# Swapping residues in a nanobody against an excisionase

The target is an excisionase from Lactobacillales, possibly a single domain of the full protein. Its site consists mainly of short strands and loops, where hydrophobic side chains lie beside polar groups and exposed backbone.

Target sequence: MQIEIKEKVDTGIWYRQISLTELFVGLSLATIKKYTTEMENLPQFQKGVLKPGHSITLVNYDTFLKFLVWKEENKYRR

Starting nanobody: QVQLQESGGGSVQAGGSLRLSCVASGSTSNIISMDWYRQAPGKQRELVAGINSDGRTNYGDFVKGRFTISRDNAKNTVYLQMDSLKPEDTAVYYCAALSALNRGGYILYWGHGTQVTVSS

A model of the two together, with the target as the first chain:
Amino acid sequence: MQIEIKEKVDTGIWYRQISLTELFVGLSLATIKKYTTEMENLPQFQKGVLKPGHSITLVNYDTFLKFLVWKEENKYRR
Amino acid sequence: QVQLQESGGGSVQAGGSLRLSCVASGSTSNIISMDWYRQAPGKQRELVAGINSDGRTNYGDFVKGRFTISRDNAKNTVYLQMDSLKPEDTAVYYCAALSALNRGGYILYWGHGTQVTVSS
């Protein structure tokens, strides 16, 4: 996959966690919340999670996709 | 499409006050909120305060009434009044604007940040 940086590193489309369930039909909200917590604990993915307050979590779409690829690559390391 | 310019940072003694400003320009009509975040060295960026297009505000737990966010719609400017400053408030403060897309989702714009240093 080629990745083009159009502006700054933090550019890209952000979604609420519930909206990701509509974009990734096979992922439940519970799974997305679990993945978001995992992303927050990893330096390479943590910038793709923002919490602007009042229990709202925004997730960067491109970073989430990279996390899914990374997670598939790492499922046999545990 | 949205540019953000911060100002008002600087050095101050503990207990003092600073007022930060952020001016938004460009395609501002779809902005649904403007926020202040901060980041200290070695820590994650965290929400300080936000104000949405309806004027509702929210604050990070650590603010505890010490900071006040406000907006001047005529100037596309948000302000952060920071009172009772503590050394732990030392950080780079970033203005952010959240702009809604027609198909759902958001674009997040960031300013360059302004340094706030609070000496004990």
């Amino acid at each position: 996959m080629q990745i083009e940086i159009k502006e700054k590193v933090d550019t890209g489309i952000w979604y609420r966690q519930i909206s990701l369930t509509e974009l990734f039909v096979g992922l439940s909200l519970a799974t997305i919340k679990k993945y978001t917590t995992e992303m927050e604990n990893l330096p390479q993915f943590q910038k793709g999670v923002l919490k602007p307050g009042h229990s709202i979590t925004l997730v960067n779409y491109d970073t989430f996709l990279k996390f899914l690829v990374w997670k598939e690559e790492n499922k046999y390391r545990r | 499409q949205v540019q953000l310019q911060e100002s008002g940072g600087g050095s101050v003694q503990a207990g003092g006050s600073l007022r930060l400003s952020c001016v938004a320009s460009g395609s501002t009509s779809n902005i649904i909120s403007m926020d202040w975040y901060r980041q200290a060295p070695g820590k994650q960026r965290e929400l300080v305060a936000g104000i949405n297009s309806d004027g509702r505000t929210n604050y990070g737990d650590f603010v505890k009434g010490r900071f006040t966010i406000s907006r001047d719609n005529a100037k596309n400017t948000v302000y952060l009044q920071m009172d009772s400053l503590k050394p732990e408030d030392t950080a780079v403060y970033y203005c952010a604007a959240l702009s809604a897309l027609n198909r759902g989702g958001y674009i997040l714009y960031w300013g360059h940040g302004t340094q706030v240093t609070v000496s004990s």

Residues are numbered sequentially along each chain, without an antibody numbering scheme. All structures and binding outcomes here are computed predictions, and none has been measured.

At the start, the binder's CDR3 loop lies against target I13, W14, L50 and L58, while CDR2 meets target P52 and H54. From the framework, Y37 touches target L50, L47 touches target P52, and Q44 hydrogen-bonds to target Q46. Each mutant is built on and compared with the parent, the best design so far. Swaps always name binder residues.

## L101→T, I107→K and L108→T

In CDR3, L101 rests on target I13, I107 grazes target G12, and L108 lies against target W14 and L50. What happens when all three turn polar?

The mutant ranks lower, and its position on the target becomes uncertain. Threonine probably covers these hydrophobic partners less well than leucine, though no single swap can be blamed.

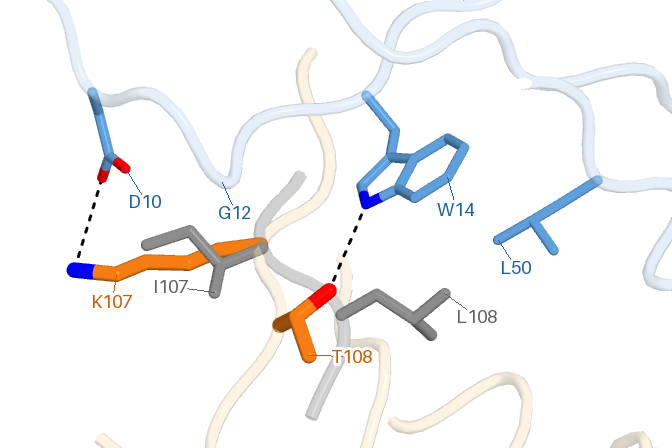
L108→T and I107→K near target D10, G12, W14 and L50, with old side chains gray, new ones orange and target residues blue. The close-ups each come from a single predicted structure, whose polar contacts are dashed; the text follows the consensus of the predictions, so the two can differ.

## N58→E, Y106→E and L108→I

CDR2's N58 hydrogen-bonds to the backbone of target P52 and touches target H54. Y106 pairs backbone to backbone with target W14 and leans on W14 and L58, next to L108's contact with target W14 and L50. How do two glutamates and an isoleucine fare?

Predicted binding is reduced, with no reliable placement. Replacing an aromatic ring with a charge on a hydrophobic surface is one plausible cost.

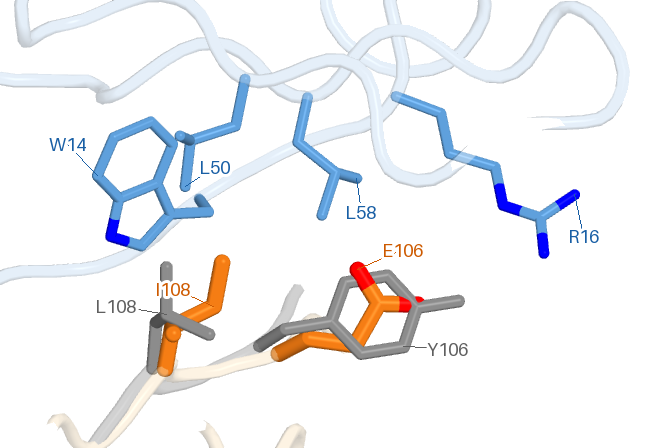
Y106→E and L108→I, overlaid on the parent's pose, with target W14, R16, L50 and L58.

## G105→S and L108→R

G105 in CDR3 brushes target I13, W14 and Y15, while L108 covers target W14 and L50. What does a small hydroxyl group do alongside a long, charged side chain?

This mutant comes out behind in the prediction and has no settled pose. Arginine may suit the hydrophobic patch poorly, or serine may restrict a backbone shape that glycine allows.

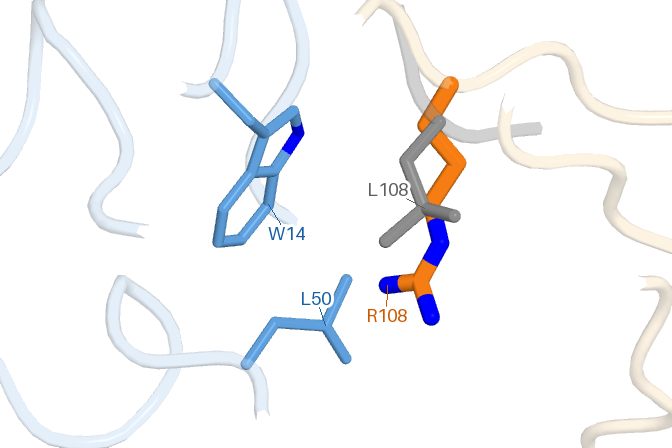
L108→R beside target W14 and L50.

## L98→M and I107→T

L98, at the base of CDR3, contacts target L58, and I107 only skims target G12. How does the loop respond to methionine and threonine?

The result is a poorer predicted binder that cannot be placed with confidence. Methionine's flexibility could be a cost, but the contacts do not identify the cause.

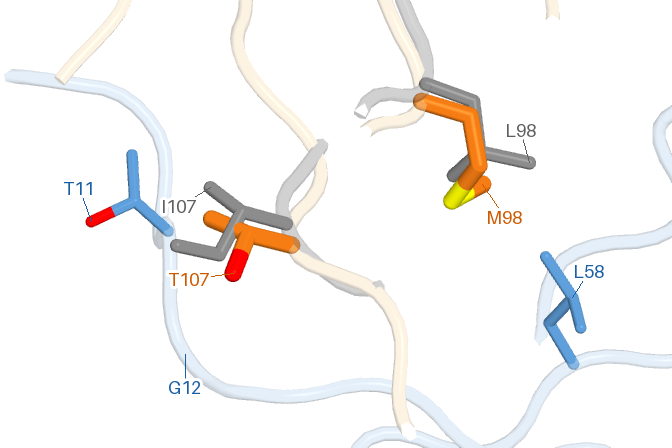
L98→M and I107→T with target T11, G12 and L58.

## L98→I

Here the leucine against target L58 changes alone, keeping its size but moving its branch nearer the backbone. Does shape matter?

Predicted affinity increases. I98 keeps target L58 and also reaches target P52, so its shape seems to fit the space between them better. This mutant becomes the parent.

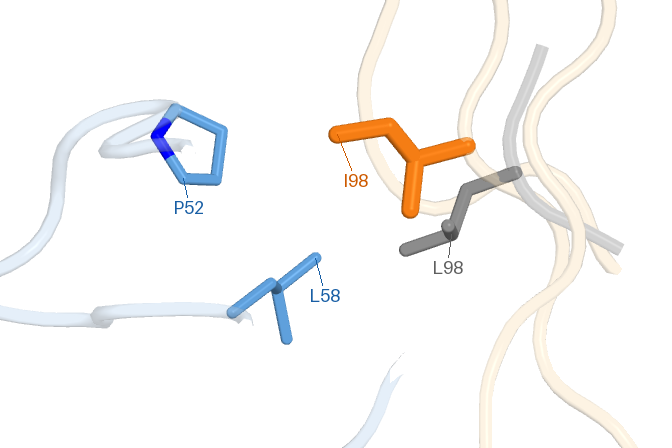
L98→I with target P52 and L58.

## S33→I

S33 in CDR1 has no consistent contact with the target. What does a larger, hydrophobic side chain do here?

The mutant ranks lower, and its docking is uncertain. Since serine had no steady contact to lose, the contacts leave this result unexplained.

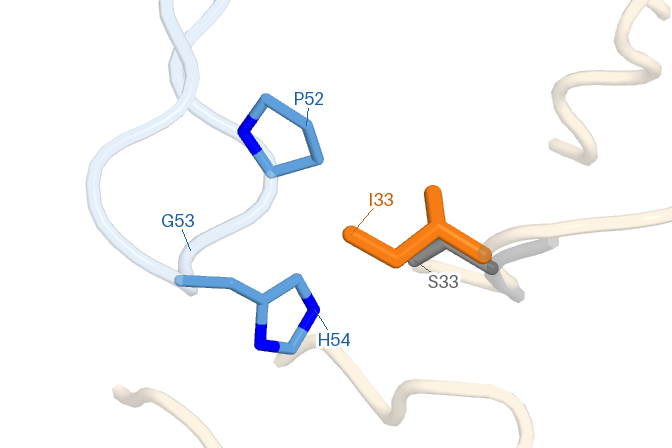
S33→I, overlaid on the parent's pose, near target P52, G53 and H54.

## D35→Y and G105→S

CDR1's D35 lightly touches target P52, as G105 does target I13, W14 and Y15. What follows when both side chains grow?

Predicted binding is sharply reduced, and no dependable pose emerges. Tyrosine may crowd target P52, although G105→S has now appeared in two lower-ranking mutants and could share the cost.

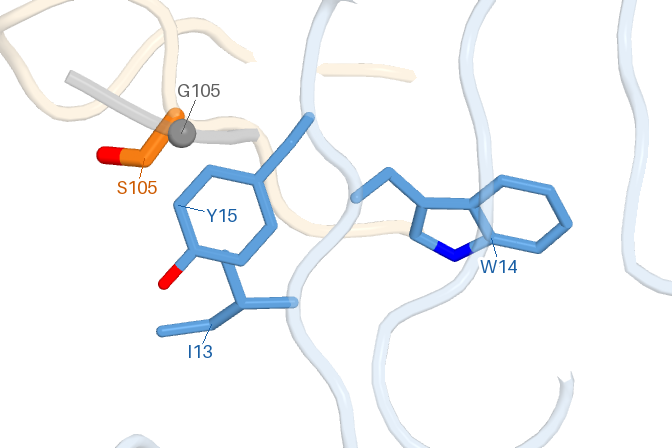
G105→S beside target I13, W14 and Y15.

## N52→T and L108→P

CDR2's N52 touches and hydrogen-bonds to target H54, and L108 sits on target W14 and L50. How do threonine and proline compare?

They come out ahead in the prediction, and both join the parent. P108 keeps leucine's partners, while T52 gives up target H54 and just grazes G53. Binder D35 now presses on target P52 and framework W110 on target L50, although I98 loses target L58. Proline may stiffen CDR3 while preserving a nonpolar contact, but neither swap is tested alone.

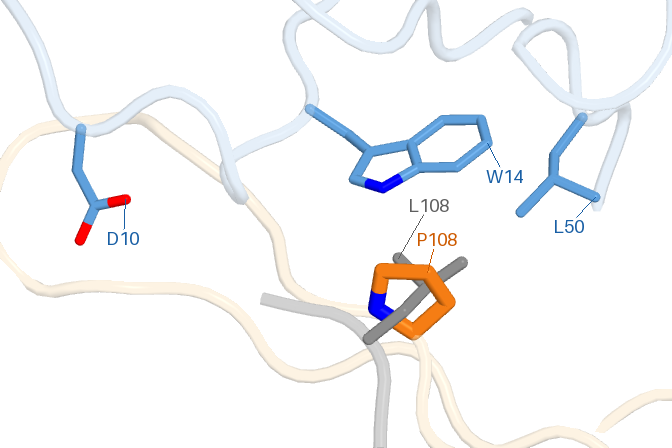
L108→P with target D10, W14 and L50.

## S33→D and N58→D

In this parent, S33 brushes target P52 and N58 rests against target G53. What do two aspartates make of this loop?

The mutant is a better predicted binder and becomes the parent. D58 touches target G53 and H54 and hydrogen-bonds to the H54 backbone, while D33 only skims target P52 and H54. Binder L47 gains contact with target P52, and T52 with target H54. The new bond may anchor the loop, though the gain belongs to the pair.

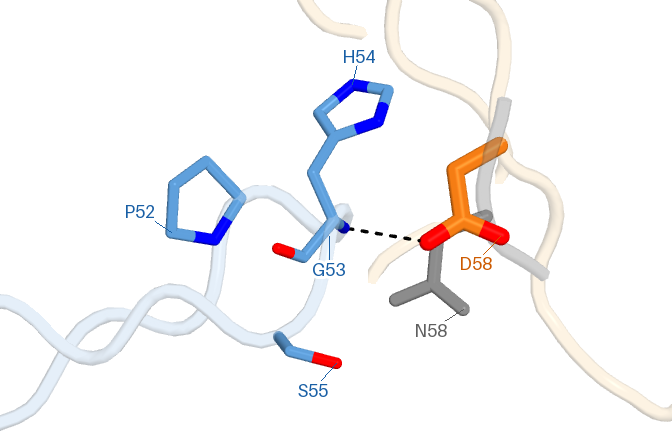
N58→D with target P52, G53, H54 and S55.

## Y106→R

Y106 pairs with the backbone of target W14, lies against target W14, R16 and L58, and hydrogen-bonds to R16. How does arginine, also large and able to hydrogen-bond, compare?

Predicted affinity decreases steeply, and the pose becomes unreliable. The swap removes the ring and brings a positive charge near target R16, so lost packing and repulsion are both likely.

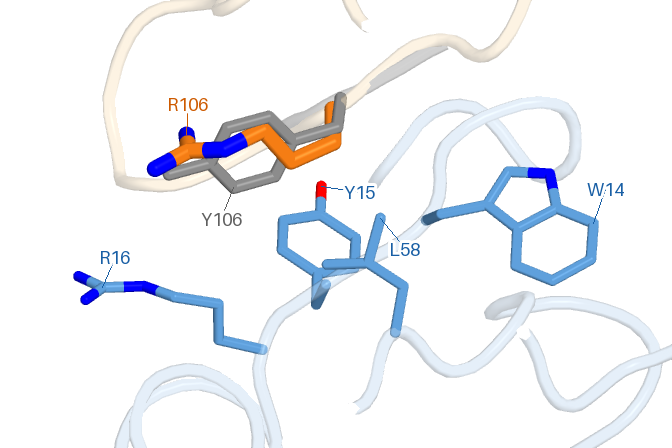
Y106→R with target W14, Y15, R16 and L58.

## D58→L

D58 contacts target G53 and H54 and bonds to the H54 backbone. What happens with leucine, similarly branched but nonpolar?

It ranks far lower. L58 of the binder keeps only target G53, and binder L47 loses target P52. Leucine's side chain cannot hydrogen-bond, which suggests that this position needs a polar group matched to the target's backbone.

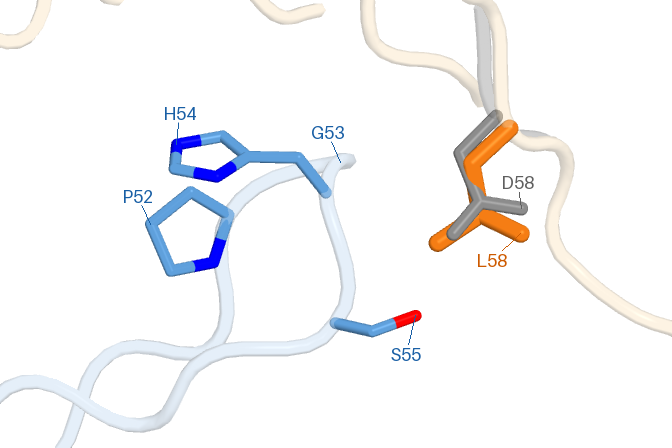
D58→L with target P52, G53, H54 and S55.

## S99→K and N102→P

Neither S99 nor N102, both in CDR3, touches the target consistently. What do an added charge and a rigid ring do there?

Predicted binding is essentially unchanged, so the parent stays. The new residues make no steady contact either, which probably explains the tolerance.

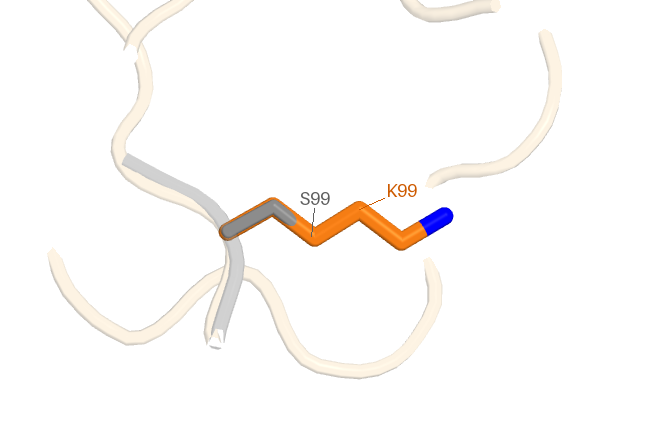
S99→K, with no target residue close enough to draw.

## T52→I, I98→T and Y106→R

T52 touches target H54, I98 now spans target P52 and L58, and Y106 engages target W14, R16 and L58. How do the three swaps behave together?

The mutant comes out far behind in the prediction, without a credible pose. Y106→R causes a large drop by itself, so little can be learned about its companions.

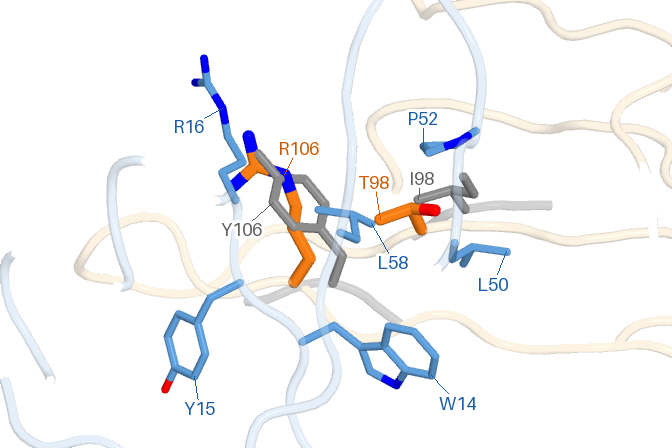
Y106→R and I98→T with target W14, R16, L50, P52 and L58.

## R56→L and P108→Y

CDR2's R56 grazes target H54, and P108 nestles against target W14 and L50. What do leucine and an aromatic ring bring?

They give a much poorer predicted binder whose placement is unclear. Tyrosine may be too bulky for proline's space, but a cost from R56→L cannot be excluded.

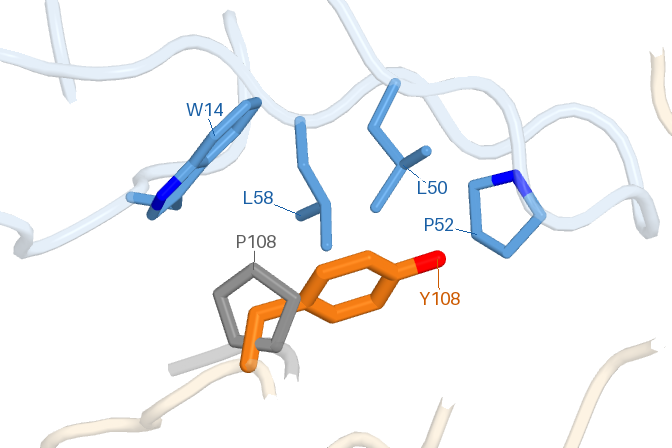
P108→Y, overlaid on the parent's pose, with target W14, L50, P52 and L58.

## I32→V, D33→I and R56→S

CDR1's I32 has no steady partner, D33 skims target P52 and H54, and R56 brushes target H54. How does the design fare with valine, isoleucine and serine?

Predicted binding is improved, and all three swaps are carried forward. I33 settles against target P52, and the backbone of S56 hydrogen-bonds to target H54. V32 makes no steady contact, and Y106 loses its packing against target W14 but keeps the backbone bond. Isoleucine at 33 ranked lower in an earlier parent, so its value may depend on its neighbours, or the other swaps may supply the gain.

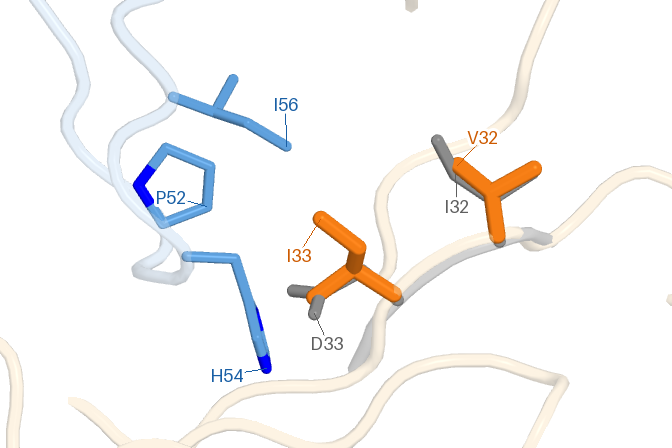
D33→I and I32→V near target P52, H54 and I56.

## Y106→W, I107→P and P108→V

Y106 bonds to the backbone of target W14 and rests on target R16 and L58. I107 has no steady contact, and P108 touches target W14 and L50. What if the ring grows and the proline moves back one place?

The mutant ranks much lower and finds no convincing pose. Proline at 107 might distort the neighbouring backbone pairing, or tryptophan might not fit.

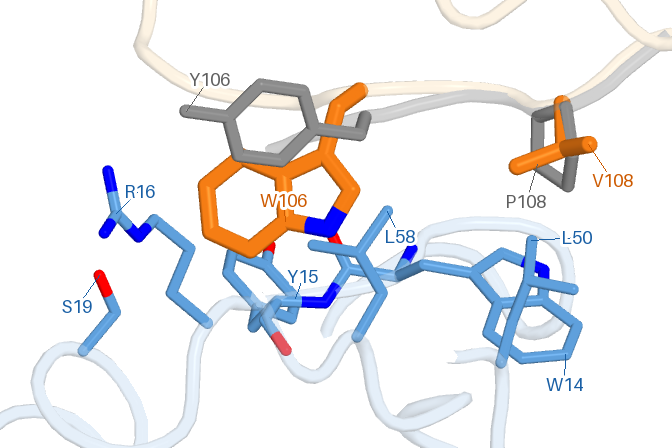
Y106→W and P108→V, overlaid on the parent's pose, with target W14, R16, L50 and L58.

## I33→P

I33 lies against target P52. How does proline, another nonpolar residue, serve here?

Predicted affinity decreases greatly, and P33 makes no steady contact. Serine and aspartate manage here with little contact, so proline may also be disturbing the CDR1 backbone.

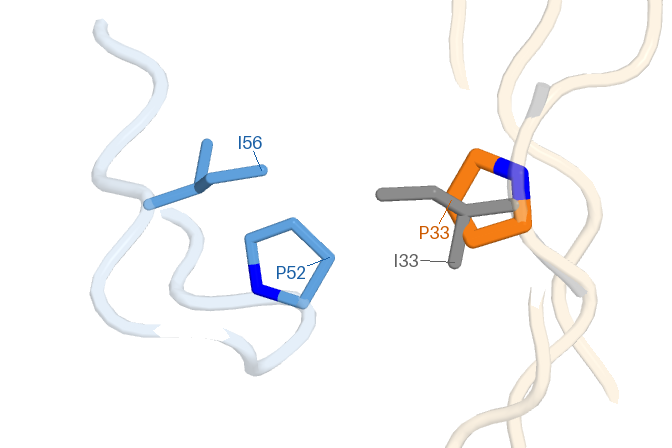
I33→P near target P52 and I56.

## D35→L, T57→V and Y106→F

D35 touches target P52, CDR2's T57 grazes target H54, and Y106 holds target W14, R16 and L58. What happens when each loses its polar group?

The mutant falls far behind in the prediction. L35 still meets target P52, and F106 keeps tyrosine's contacts and adds packing against target W14. However, V57 loses its light contact, binder L47 loses target P52, and both P108 and W110 lose target L50. The binder seems to shift, though the responsible swap is unclear.

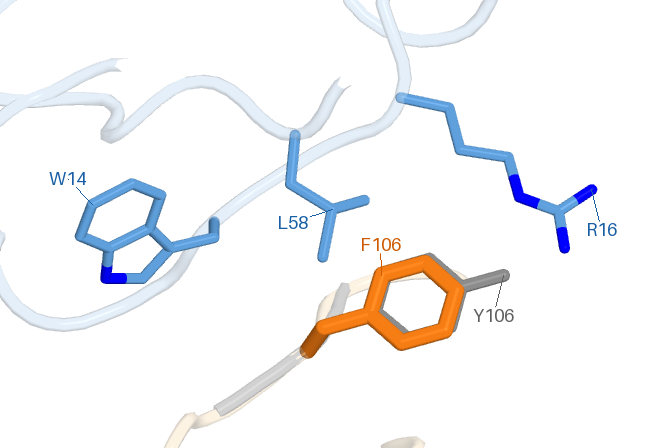
Y106→F with target W14, R16 and L58.

## I33→V, G50→F and D58→Y

I33 contacts target P52, CDR2's G50 brushes target H54, and D58 touches target G53 and bonds to the H54 backbone. How do valine and two aromatic rings fare around this loop?

Predicted binding is greatly reduced, with no trustworthy placement. The rings probably crowd the loop, and aspartate's hydrogen-bonding group is gone.

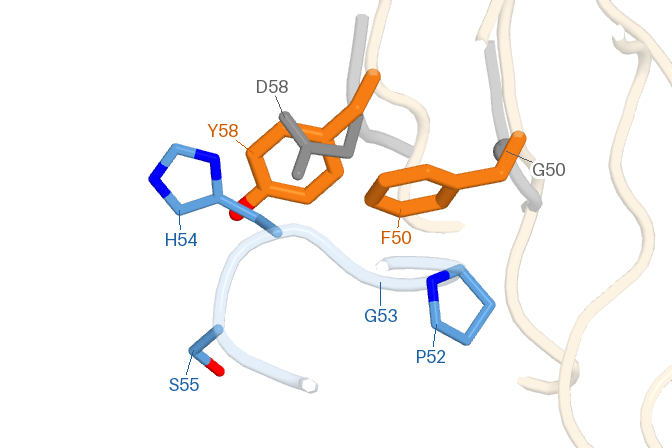
D58→Y and G50→F with target P52, G53, H54 and S55.

## What this target wants from a binder

The best design carries I32→V, S33→I, N52→T, R56→S, N58→D, L98→I and L108→P. It ranks far higher than the start, and its predicted interface is moderately confident.

Final nanobody: QVQLQESGGGSVQAGGSLRLSCVASGSTSNIVIMDWYRQAPGKQRELVAGITSDGSTDYGDFVKGRFTISRDNAKNTVYLQMDSLKPEDTAVYYCAAISALNRGGYIPYWGHGTQVTVSS

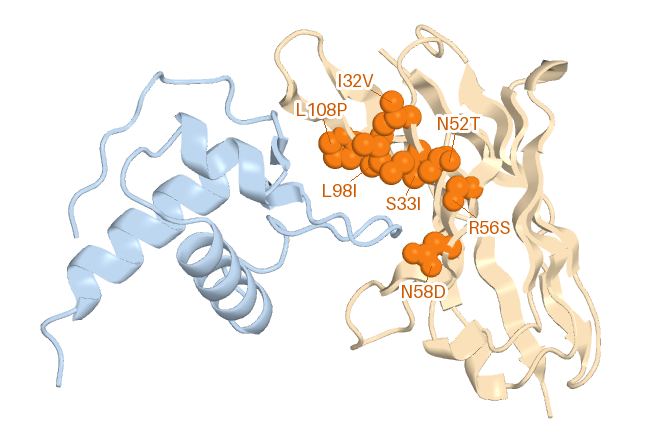
The final complex, with the target pale blue, the binder pale orange and side chains that differ from the start as orange spheres.

Along the target's strands, the predictions favor tyrosine at binder position 106, pairing with the backbone of target W14 and resting on target R16 and L58. They favor compact, nonpolar proline at 108 against target W14 and L50, and retain L101 against target I13. Isoleucine outranks leucine at 98, although it is not among the final design's main contacts.

Around target P52 to H54, they favor a mixed surface. Binder I33, D35 and L47 surround the proline, while T52, the S56 backbone and the short, polar D58 meet the histidine. The framework, never varied here, contributes Y37 and W110 against target L50, with hydrogen bonds from Y37 to the target K51 backbone and from Q44 to target Q46.

The clearest things to avoid, each tested alone, are arginine at 106, leucine at 58 and proline at 33. Bulky rings at 35, 50, 58 or 108, and serine at 105, are also suspect, though they appear only in combinations. Overall, the predictions favor close-fitting nonpolar contacts together with hydrogen bonds to the target's exposed backbone.